Designing a nanobody against an HTH luxR-type domain-containing protein

The target is an HTH luxR-type domain-containing protein from Bacteroidota: MKKDTKWENITERELEVLDLLSRGYNSKAIAEQLFISPNTVEFHRRQLLKKTESRNIAELIGNAYRQGIL

The starting nanobody, numbered sequentially rather than by an antibody scheme: QVQLVESGGGLVQAGDSLRLSCAASGRVFKLYSMGWFRQALGKEREFVAVIDGNGGETYYTDSVKGRFTISRDNAKNTVYLQMNSLKPEDTAVYYCARMMWFRLSLEDILKAAQYWGQGTQVTVSS

Co-folded model of the target and the binder:
Amino acid sequence: MKKDTKWENITERELEVLDLLSRGYNSKAIAEQLFISPNTVEFHRRQLLKKTESRNIAELIGNAYRQGIL
Amino acid sequence: QVQLVESGGGLVQAGDSLRLSCAASGRVFKLYSMGWFRQALGKEREFVAVIDGNGGETYYTDSVKGRFTISRDNAKNTVYLQMNSLKPEDTAVYYCARMMWFRLSLEDILKAAQYWGQGTQVTVSS
Repeated sequence: MKKDTKWENITERELEVLDLLSRGYNSKAIAEQLFISPNTVEFHRRQLLKKTESRNIAELIGNAYRQGIL
Repeated sequence: QVQLVESGGGLVQAGDSLRLSCAASGRVFKLYSMGWFRQALGKEREFVAVIDGNGGETYYTDSVKGRFTISRDNAKNTVYLQMNSLKPEDTAVYYCARMMWFRLSLEDILKAAQYWGQGTQVTVSS
């Protein structure tokens, strides 16, 4: 049940973005779903990559599955 | 903002069953662990059961194992507590909680609760 501690700093909005990314949504579609700008979505994507030490979205999603988050 | 609303409490006899429900708001309900806690009059709130968001893995306090079952329906944003073979010592206000998704340590489970419902009273008479 315990998660890797580097995921502790993931915010709820970042988690919403992660969930939608895992379903194949691009930034424009995510922005529409969350009622925010695409630039704000890109910021959350960059924060997710940084906080999780992931090089790209595919690695981010893979890491999330390995941690049992997705 | 997350809202949690418990229902299903009541007055029952020892040996009876009750099913509690907790309706939750939020887009990522399925990713959060959800817990049931209880507080008897004059006592501290204690852990009862928790269900993992992703795999549905469950954990229970020893005194309810085999009698209580936590479950969830992610399509309805709802978590349940089926309480069978109720005993007078189960009498308490039962609270639903959404857990911090990254900190699910049973040793500090109370500190992992992020949002709480208002509670529903369960009274078990002998």

All structures and binding effects here come from computation, not from experiment.

The starting nanobody is the first baseline, and it has no reliable pose from which to read contacts. What does R27->H/Y59->L, in its CDR1 and CDR2, do?

Prediction: Binding is reduced. The variant gives up a positive charge and an aromatic ring, but its placement is also uncertain, so no contact explains the loss.

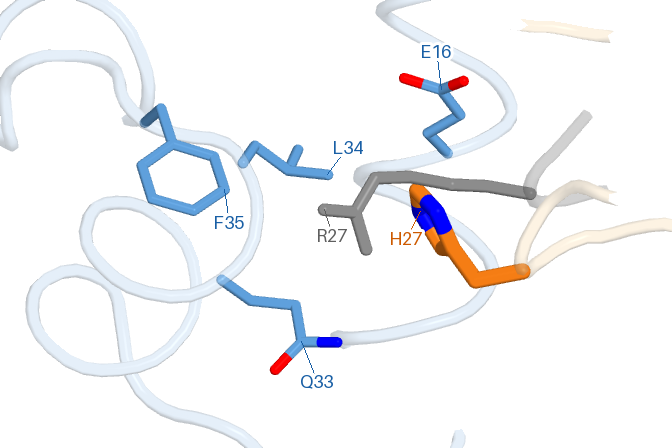
R27->H is shown near target E16, Q33, L34 and F35, with the old side chain gray, the new one orange and target residues blue. Throughout, dashed lines are the polar contacts of just the one model drawn; the text counts only contacts that most of the models share.

How does R27->Y/N54->L fare, making the same two loops more hydrophobic?

Prediction: This variant is expected to be a weaker binder and has no settled pose. Both variants lacking R27 do worse, though neither isolates it.

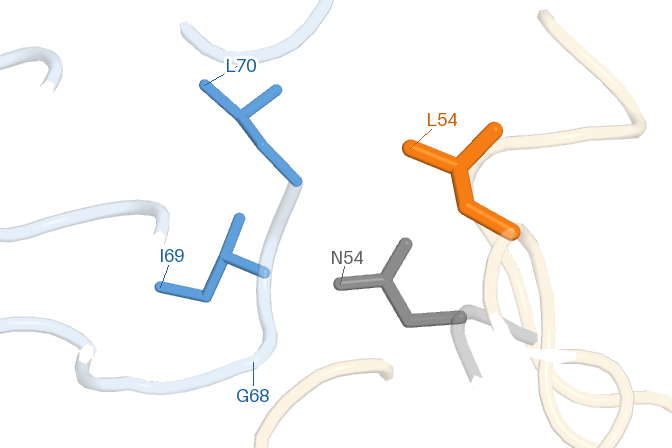
N54->L is shown with target G68, I69 and L70.

What follows from K30->I/V50->H/R98->N/L104->I, which spans all three CDRs?

Prediction: There is a predicted loss, again without a dependable pose. Removing two positive charges might matter, but the replacements cannot be judged separately.

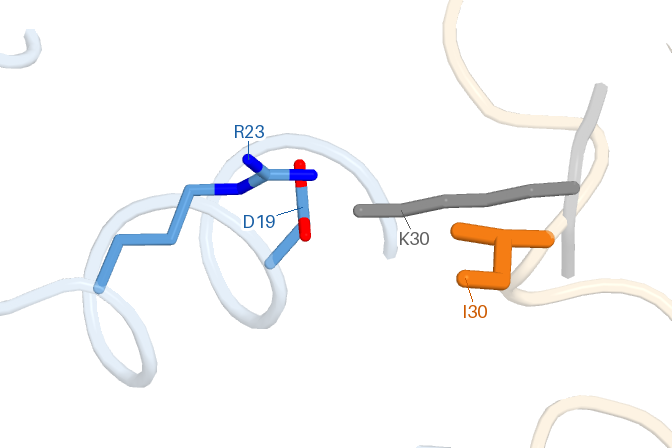
K30->I is shown beside target D19 and R23.

V28->I/W101->M enlarges a CDR1 side chain and swaps a bulky CDR3 ring for a flexible chain. How does binding respond?

Prediction: Predicted binding is reduced. The pose remains unresolved, leaving the cause open and the baseline in place.

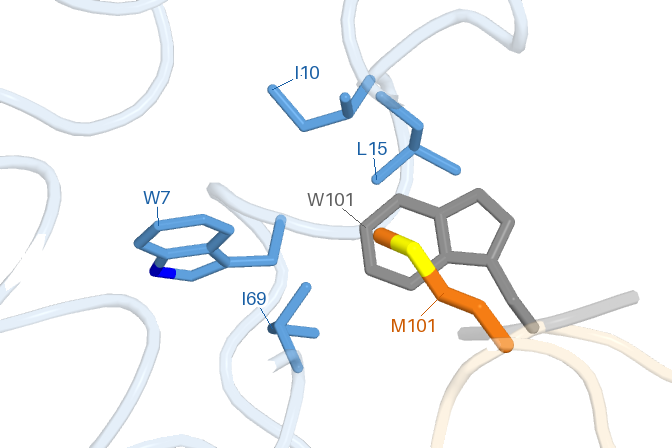
W101->M is shown with target W7, I10, L15 and I69.

What about K30->H/M100->L/W101->L/R103->Y, which alters one CDR1 residue and three in CDR3, none with known contacts?

Prediction: Predicted binding is improved, a defined pose appears, and this variant becomes the baseline. H30 hydrogen-bonds to target D19. L101 packs against target L15 and I69 and makes a backbone hydrogen bond to target K2. Y103 only grazes the target, and L100 has no lasting contact. Leucine at 101 plausibly suits this hydrophobic patch, but the credit belongs to the whole set.

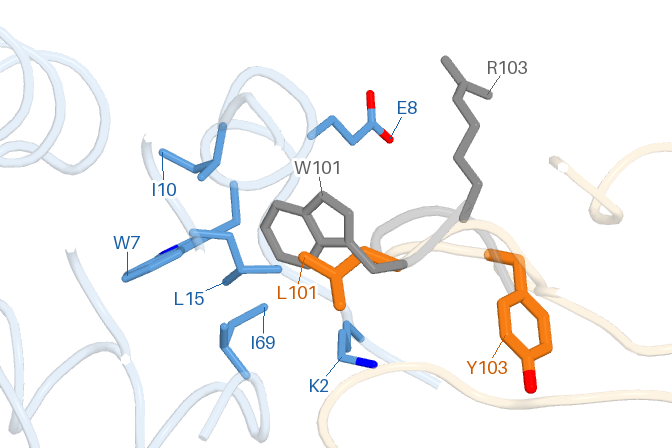
W101->L/R103->Y is shown with target K2, W7, E8, I10, L15 and I69.

In this baseline, R27 lies against target E16 and L34 and hydrogen-bonds to the backbone of target Q33. F102 rests on target K2 and E8, while L104 and S105 brush the start of the target chain. What does R27->G/F102->P/L104->G/S105->N do?

Prediction: The predicted loss is large, and the pose is no longer reliable. Glycine and proline remove contacting side chains and change backbone flexibility, either of which could unsettle the loops.

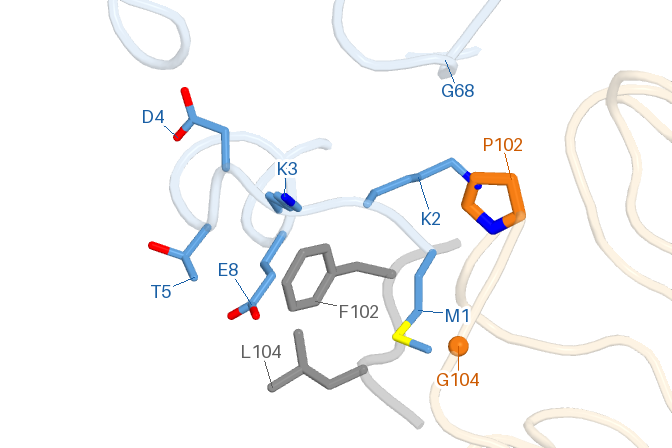
F102->P/L104->G is overlaid on the earlier pose, near target M1, K2, K3 and E8.

D52 in CDR2 makes no steady contact with the target. What is the effect of D52->N, which keeps its size and removes its charge?

Prediction: The variant is expected to be a much stronger binder and is the new baseline. N52 makes no steady contact either, but the pose shifts. L31 now meets target D19, and L100 packs on target W7 and forms a backbone hydrogen bond to target E8. The bond from H30 to target D19 goes, as do the contacts of L101 with target L15 and F102 with target K2. The effect appears indirect: losing a negative charge may ease the approach to an acidic surface, or change how the loops sit.

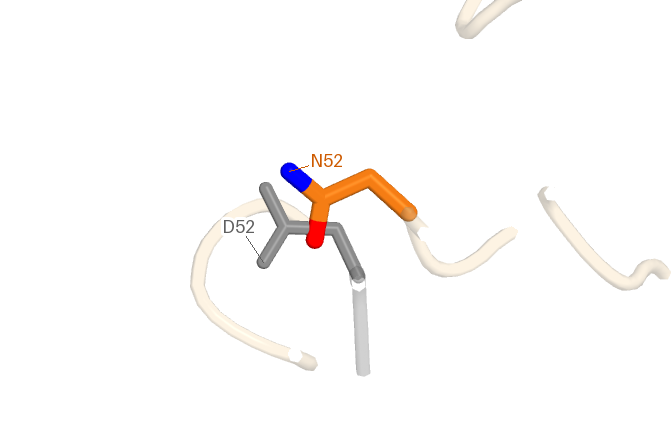
D52->N is shown, with no target residue close enough to draw.

L31 now packs against target L15, D19 and L70, and R98 forms a salt bridge with target E12. M99 and Q114 just reach target E8. How does L31->S/R98->K/M99->R/Q114->F compare?

Prediction: Predicted binding is sharply reduced. S31 and K98 keep only faint contacts, R99 merely skims target E8, and F114 makes no steady contact. The pose moves, and L100 loses its hold on target W7 and E8. Serine is probably too small and polar for the patch, and lysine keeps the charge without reproducing the salt bridge, though neither is tested alone.

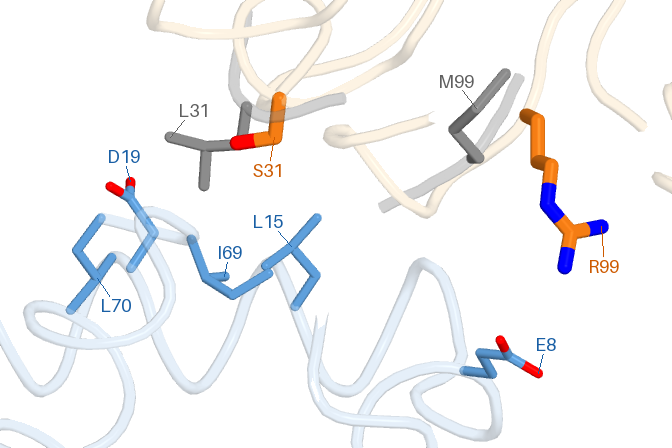
L31->S/M99->R is shown with target E8, L15, D19, I69 and L70.

L101 sits against target K3, W7 and I69, with a backbone hydrogen bond to target E8, while L106 has no regular contact. What happens with L101->F/L106->P?

Prediction: A large loss is predicted. In a shifted pose, F101 packs on target L15 and I69, H30 regains target D19, and L100 lets go of target W7, E8 and L15. The ring may displace its neighbor, or the proline may distort CDR3.

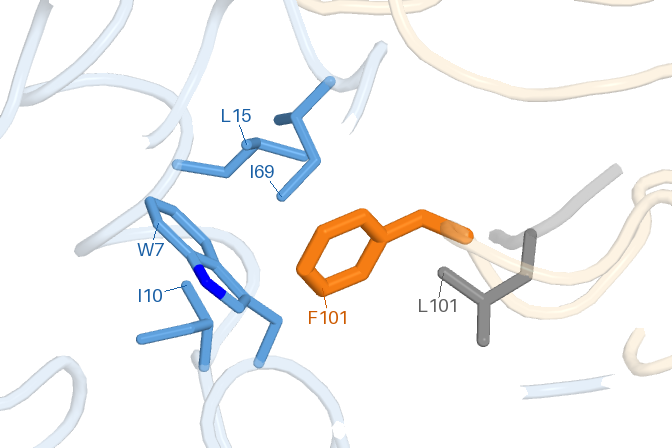
L101->F is shown with target W7, I10, L15 and I69, the old binder overlaid on the new pose.

V28 packs on target L15, E16 and D19. Y103 lies along target K3, T5 and E8 and hydrogen-bonds to that glutamate. What does V28->M/L31->M/L101->R/Y103->H do to these positions and the two contacting leucines?

Prediction: This is expected to be a far weaker binder, with no trustworthy pose. A charged arginine on the hydrophobic patch is a plausible cause, but all four replacements disturb interface residues.

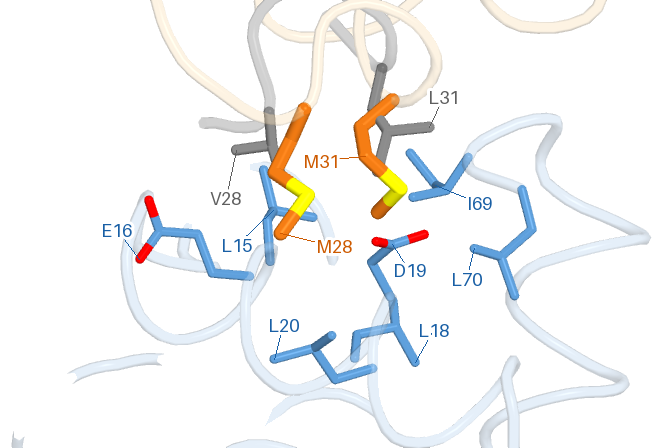
V28->M/L31->M is shown with target L15, E16, D19, I69 and L70.

Neither L104 nor D108 in CDR3 touches the target consistently. What comes of L104->T/D108->E?

Prediction: There is a predicted gain, and the baseline takes both replacements. T104 stays off the target, and the longer E108 just reaches target T5. So light a contact hardly explains the gain, which may instead reflect the loop's preferred shape.

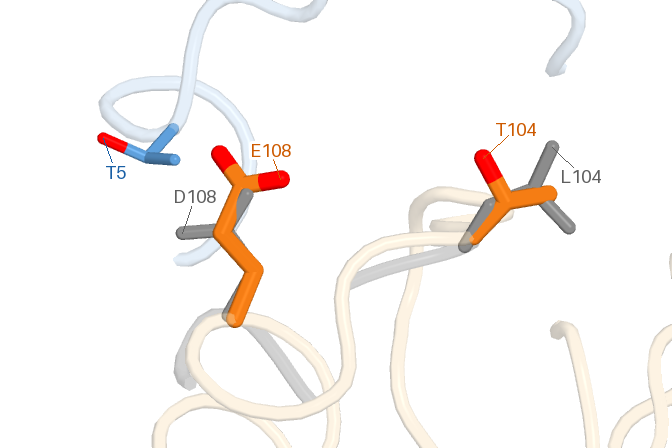
L104->T/D108->E is shown with target T5.

S105 and A113 in CDR3 also lack steady target contacts. How does S105->D/A113->V fare?

Prediction: Predicted binding is reduced, although neither new residue engages the target. L100 loses target W7, I10 and its backbone bond to target E8. New contacts from H30 to target D19, Y32 to target E12 and L101 to target E8 apparently do not compensate. The added charge or bulk may reposition CDR3.

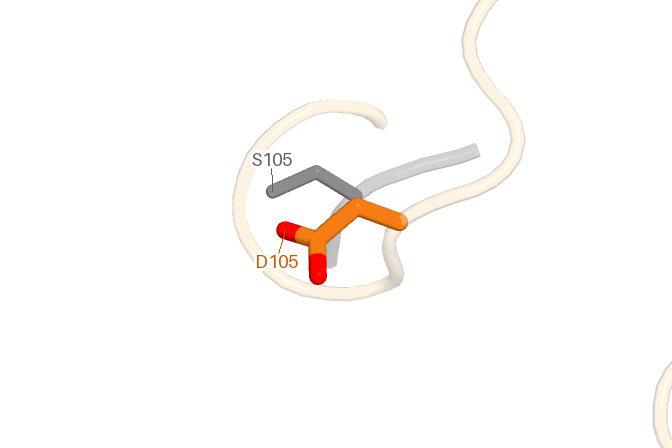
S105->D is shown, with no target residue within drawing range.

L100 packs among target W7, I10, L15 and I69, and its backbone hydrogen-bonds to target E8. What does L100->V, shorter by one carbon, do?

Prediction: This single replacement brings a large predicted loss. V100 holds no steady contact, the pose shifts, and L101 comes away from target K3 and W7. Valine is hydrophobic too, so leucine's reach and shape seem to be what this cluster needs.

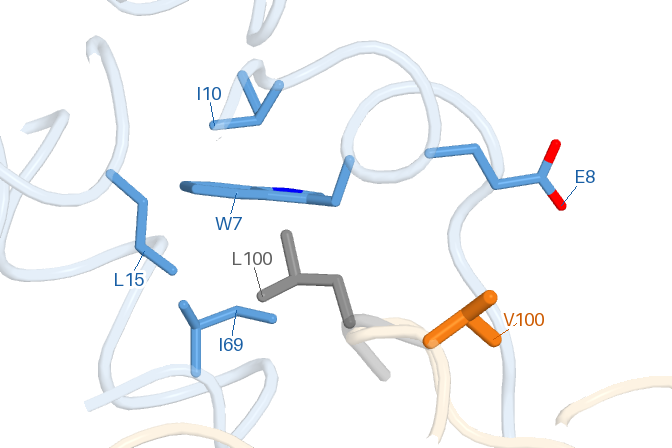
L100->V is shown with target W7, E8, I10, L15 and I69.

K111 in CDR3 has no persistent target contact. What is the result of K111->R?

Prediction: Predicted binding is essentially unchanged, and the baseline keeps K111. R111 forms a salt bridge with target E8, and Y32 gains contact with target E12. However, L100 and L101 lose their backbone bonds to target E8, and Y103 leaves target T5. The new interactions seem only to offset the old.

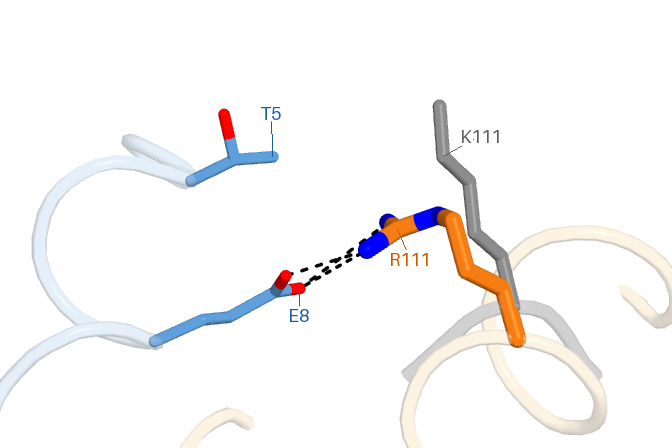
K111->R is shown with target T5 and E8.

Y32 in CDR1 rests on target L15, F102 grazes target K3, and L100 and Y103 both bond to target E8. What does Y32->I/L100->H/F102->Y/Y103->M do?

Prediction: The variant is expected to be a much weaker binder. I32 still meets target L15 and Y102 packs on target K3, but H100 and M103 make only glancing contacts in a shifted pose. Polar histidine probably suits the hydrophobic cluster poorly, and methionine lacks tyrosine's hydrogen-bonding hydroxyl.

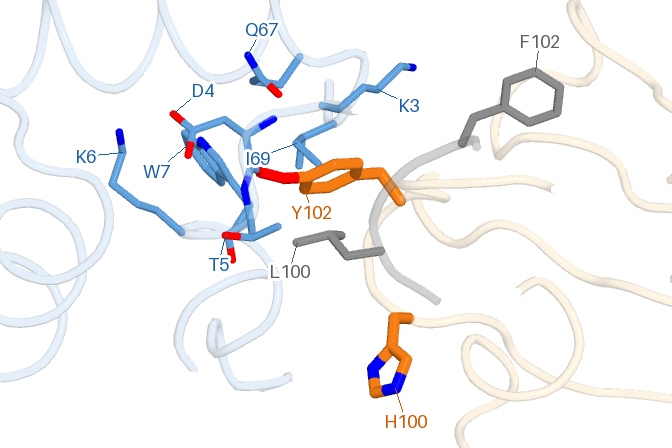
L100->H/F102->Y is shown with target K3, T5, W7, Q67 and I69.

L101 still contacts target K3, W7, E8 and I69, and E108 brushes target T5. What follows when L101->V/E108->T shortens both?

Prediction: Predicted binding falls steeply. Both new residues keep the same partners, and V28 loses target D19, so the contacts explain little of the drop. Valine may pack less snugly, or E108 may help support the loop.

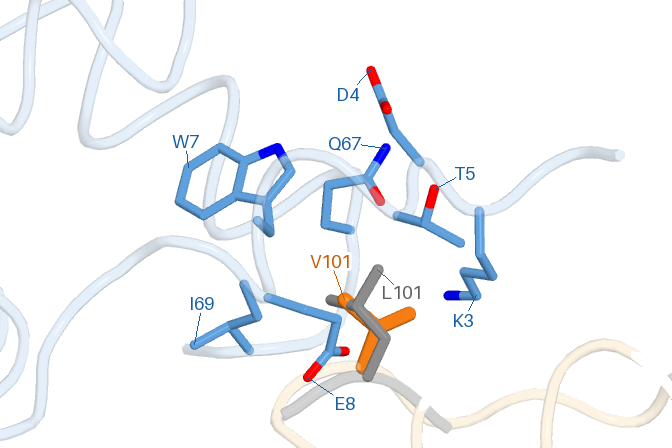
L101->V is shown with target K3, W7, E8 and I69.

L31 covers target L15, D19 and L70, while Y103 lies along target K3, T5 and E8. How does L31->F/Y103->P compare?

Prediction: The predicted loss is large. F31 keeps leucine's partners and adds target I69, but P103 has no steady contact. R27 also loses target L34, V28 loses target D19, and L100 loses target I10. Removing tyrosine's packing and hydrogen bond is a likely cause, though the larger ring at 31 could also push its neighbors away.

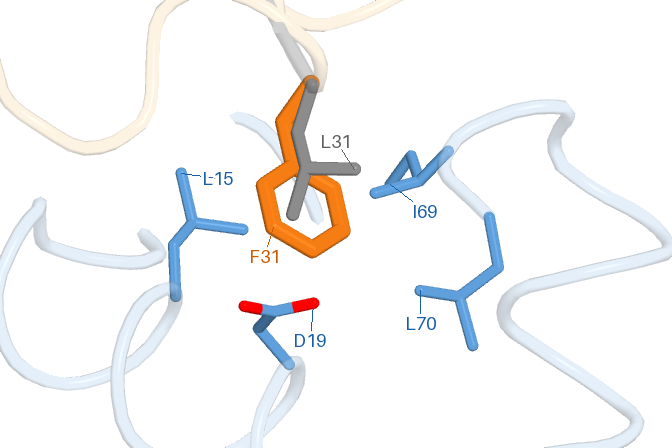
L31->F is shown with target L15, D19, I69 and L70.

What does L31->R do alone, placing a positive charge where leucine meets target L15, D19 and L70?

Prediction: Predicted binding is greatly reduced, and the pose becomes uncertain. Although target D19 is acidic, it is flanked by leucines, so this site probably needs a compact nonpolar side chain more than a charge partner.

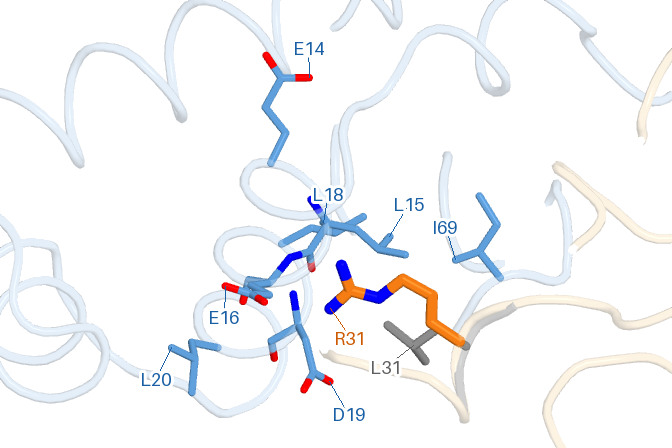
L31->R is overlaid on the earlier pose, near target L15, E16, D19 and I69.

L100 sits among target W7, I10, L15 and I69, and F102 lightly touches target K3. What is the effect of L100->Y/F102->D?

Prediction: A far weaker binder is expected. The pose shifts, Y100 finds no stable contact, and V28 and L31 both leave target D19. D102 packs on target K3 and E8, bringing two negative charges close together. Tyrosine may be too bulky for leucine's place, and repulsion may add to the cost.

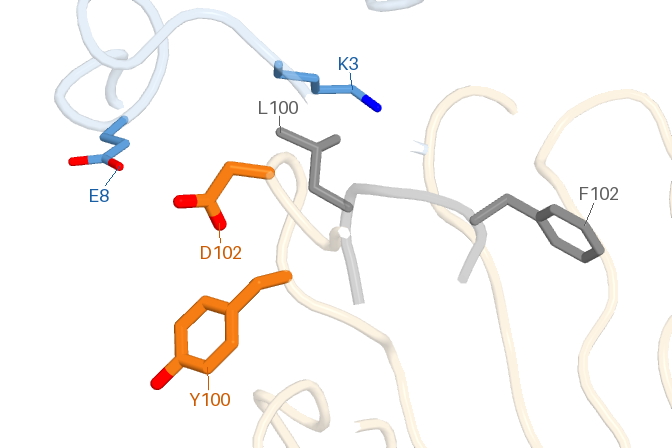
L100->Y/F102->D is shown with target K3 and E8, the old binder overlaid on the new pose.

The best design overall carries K30->H/D52->N/M100->L/W101->L/R103->Y/L104->T/D108->E. It has a confidently modelled interface and is expected to be a much stronger binder than the starting nanobody.

Its sequence is: QVQLVESGGGLVQAGDSLRLSCAASGRVFHLYSMGWFRQALGKEREFVAVINGNGGETYYTDSVKGRFTISRDNAKNTVYLQMNSLKPEDTAVYYCARMLLFYTSLEEILKAAQYWGQGTQVTVSS

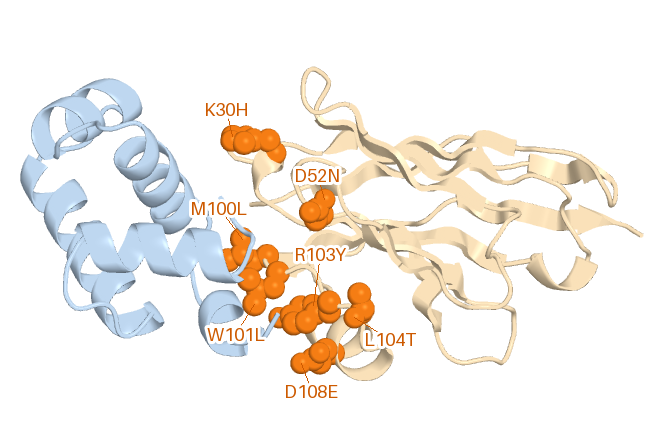
The whole final complex is shown with the target pale blue, the binder pale orange and side chains that differ from the start as orange spheres.

What does this target want from a binder? The predictions favor medium-sized aliphatic side chains on the hydrophobic surface formed by target W7, I10, L15, I69 and L70. Nanobody L100 and L31 have the clearest support, since a single replacement at either brings a large predicted loss. L101 also appears important, though it is only changed alongside other residues. V28 and Y32 add packing on target L15.

Around that surface, the predictions favor keeping nanobody R98 for its salt bridge with target E12, and R27 against target E16 and L34. Target E8 takes hydrogen bonds from Y103 and the backbones of L100 and L101, with A112 packed alongside. Away from the contacts, neutral asparagine is preferred to aspartate at nanobody position 52, and T104 with E108 is favored as a pair.

The predictions argue against shortening or enlarging the central CDR3 leucines, putting a charge at nanobody position 31, or placing an acid beside target E8. Every variant that adds proline to CDR3 also fares badly, though always with other replacements. An extra hydrogen bond or salt bridge brings no predicted gain in these variants when it costs L100 its grip on the target.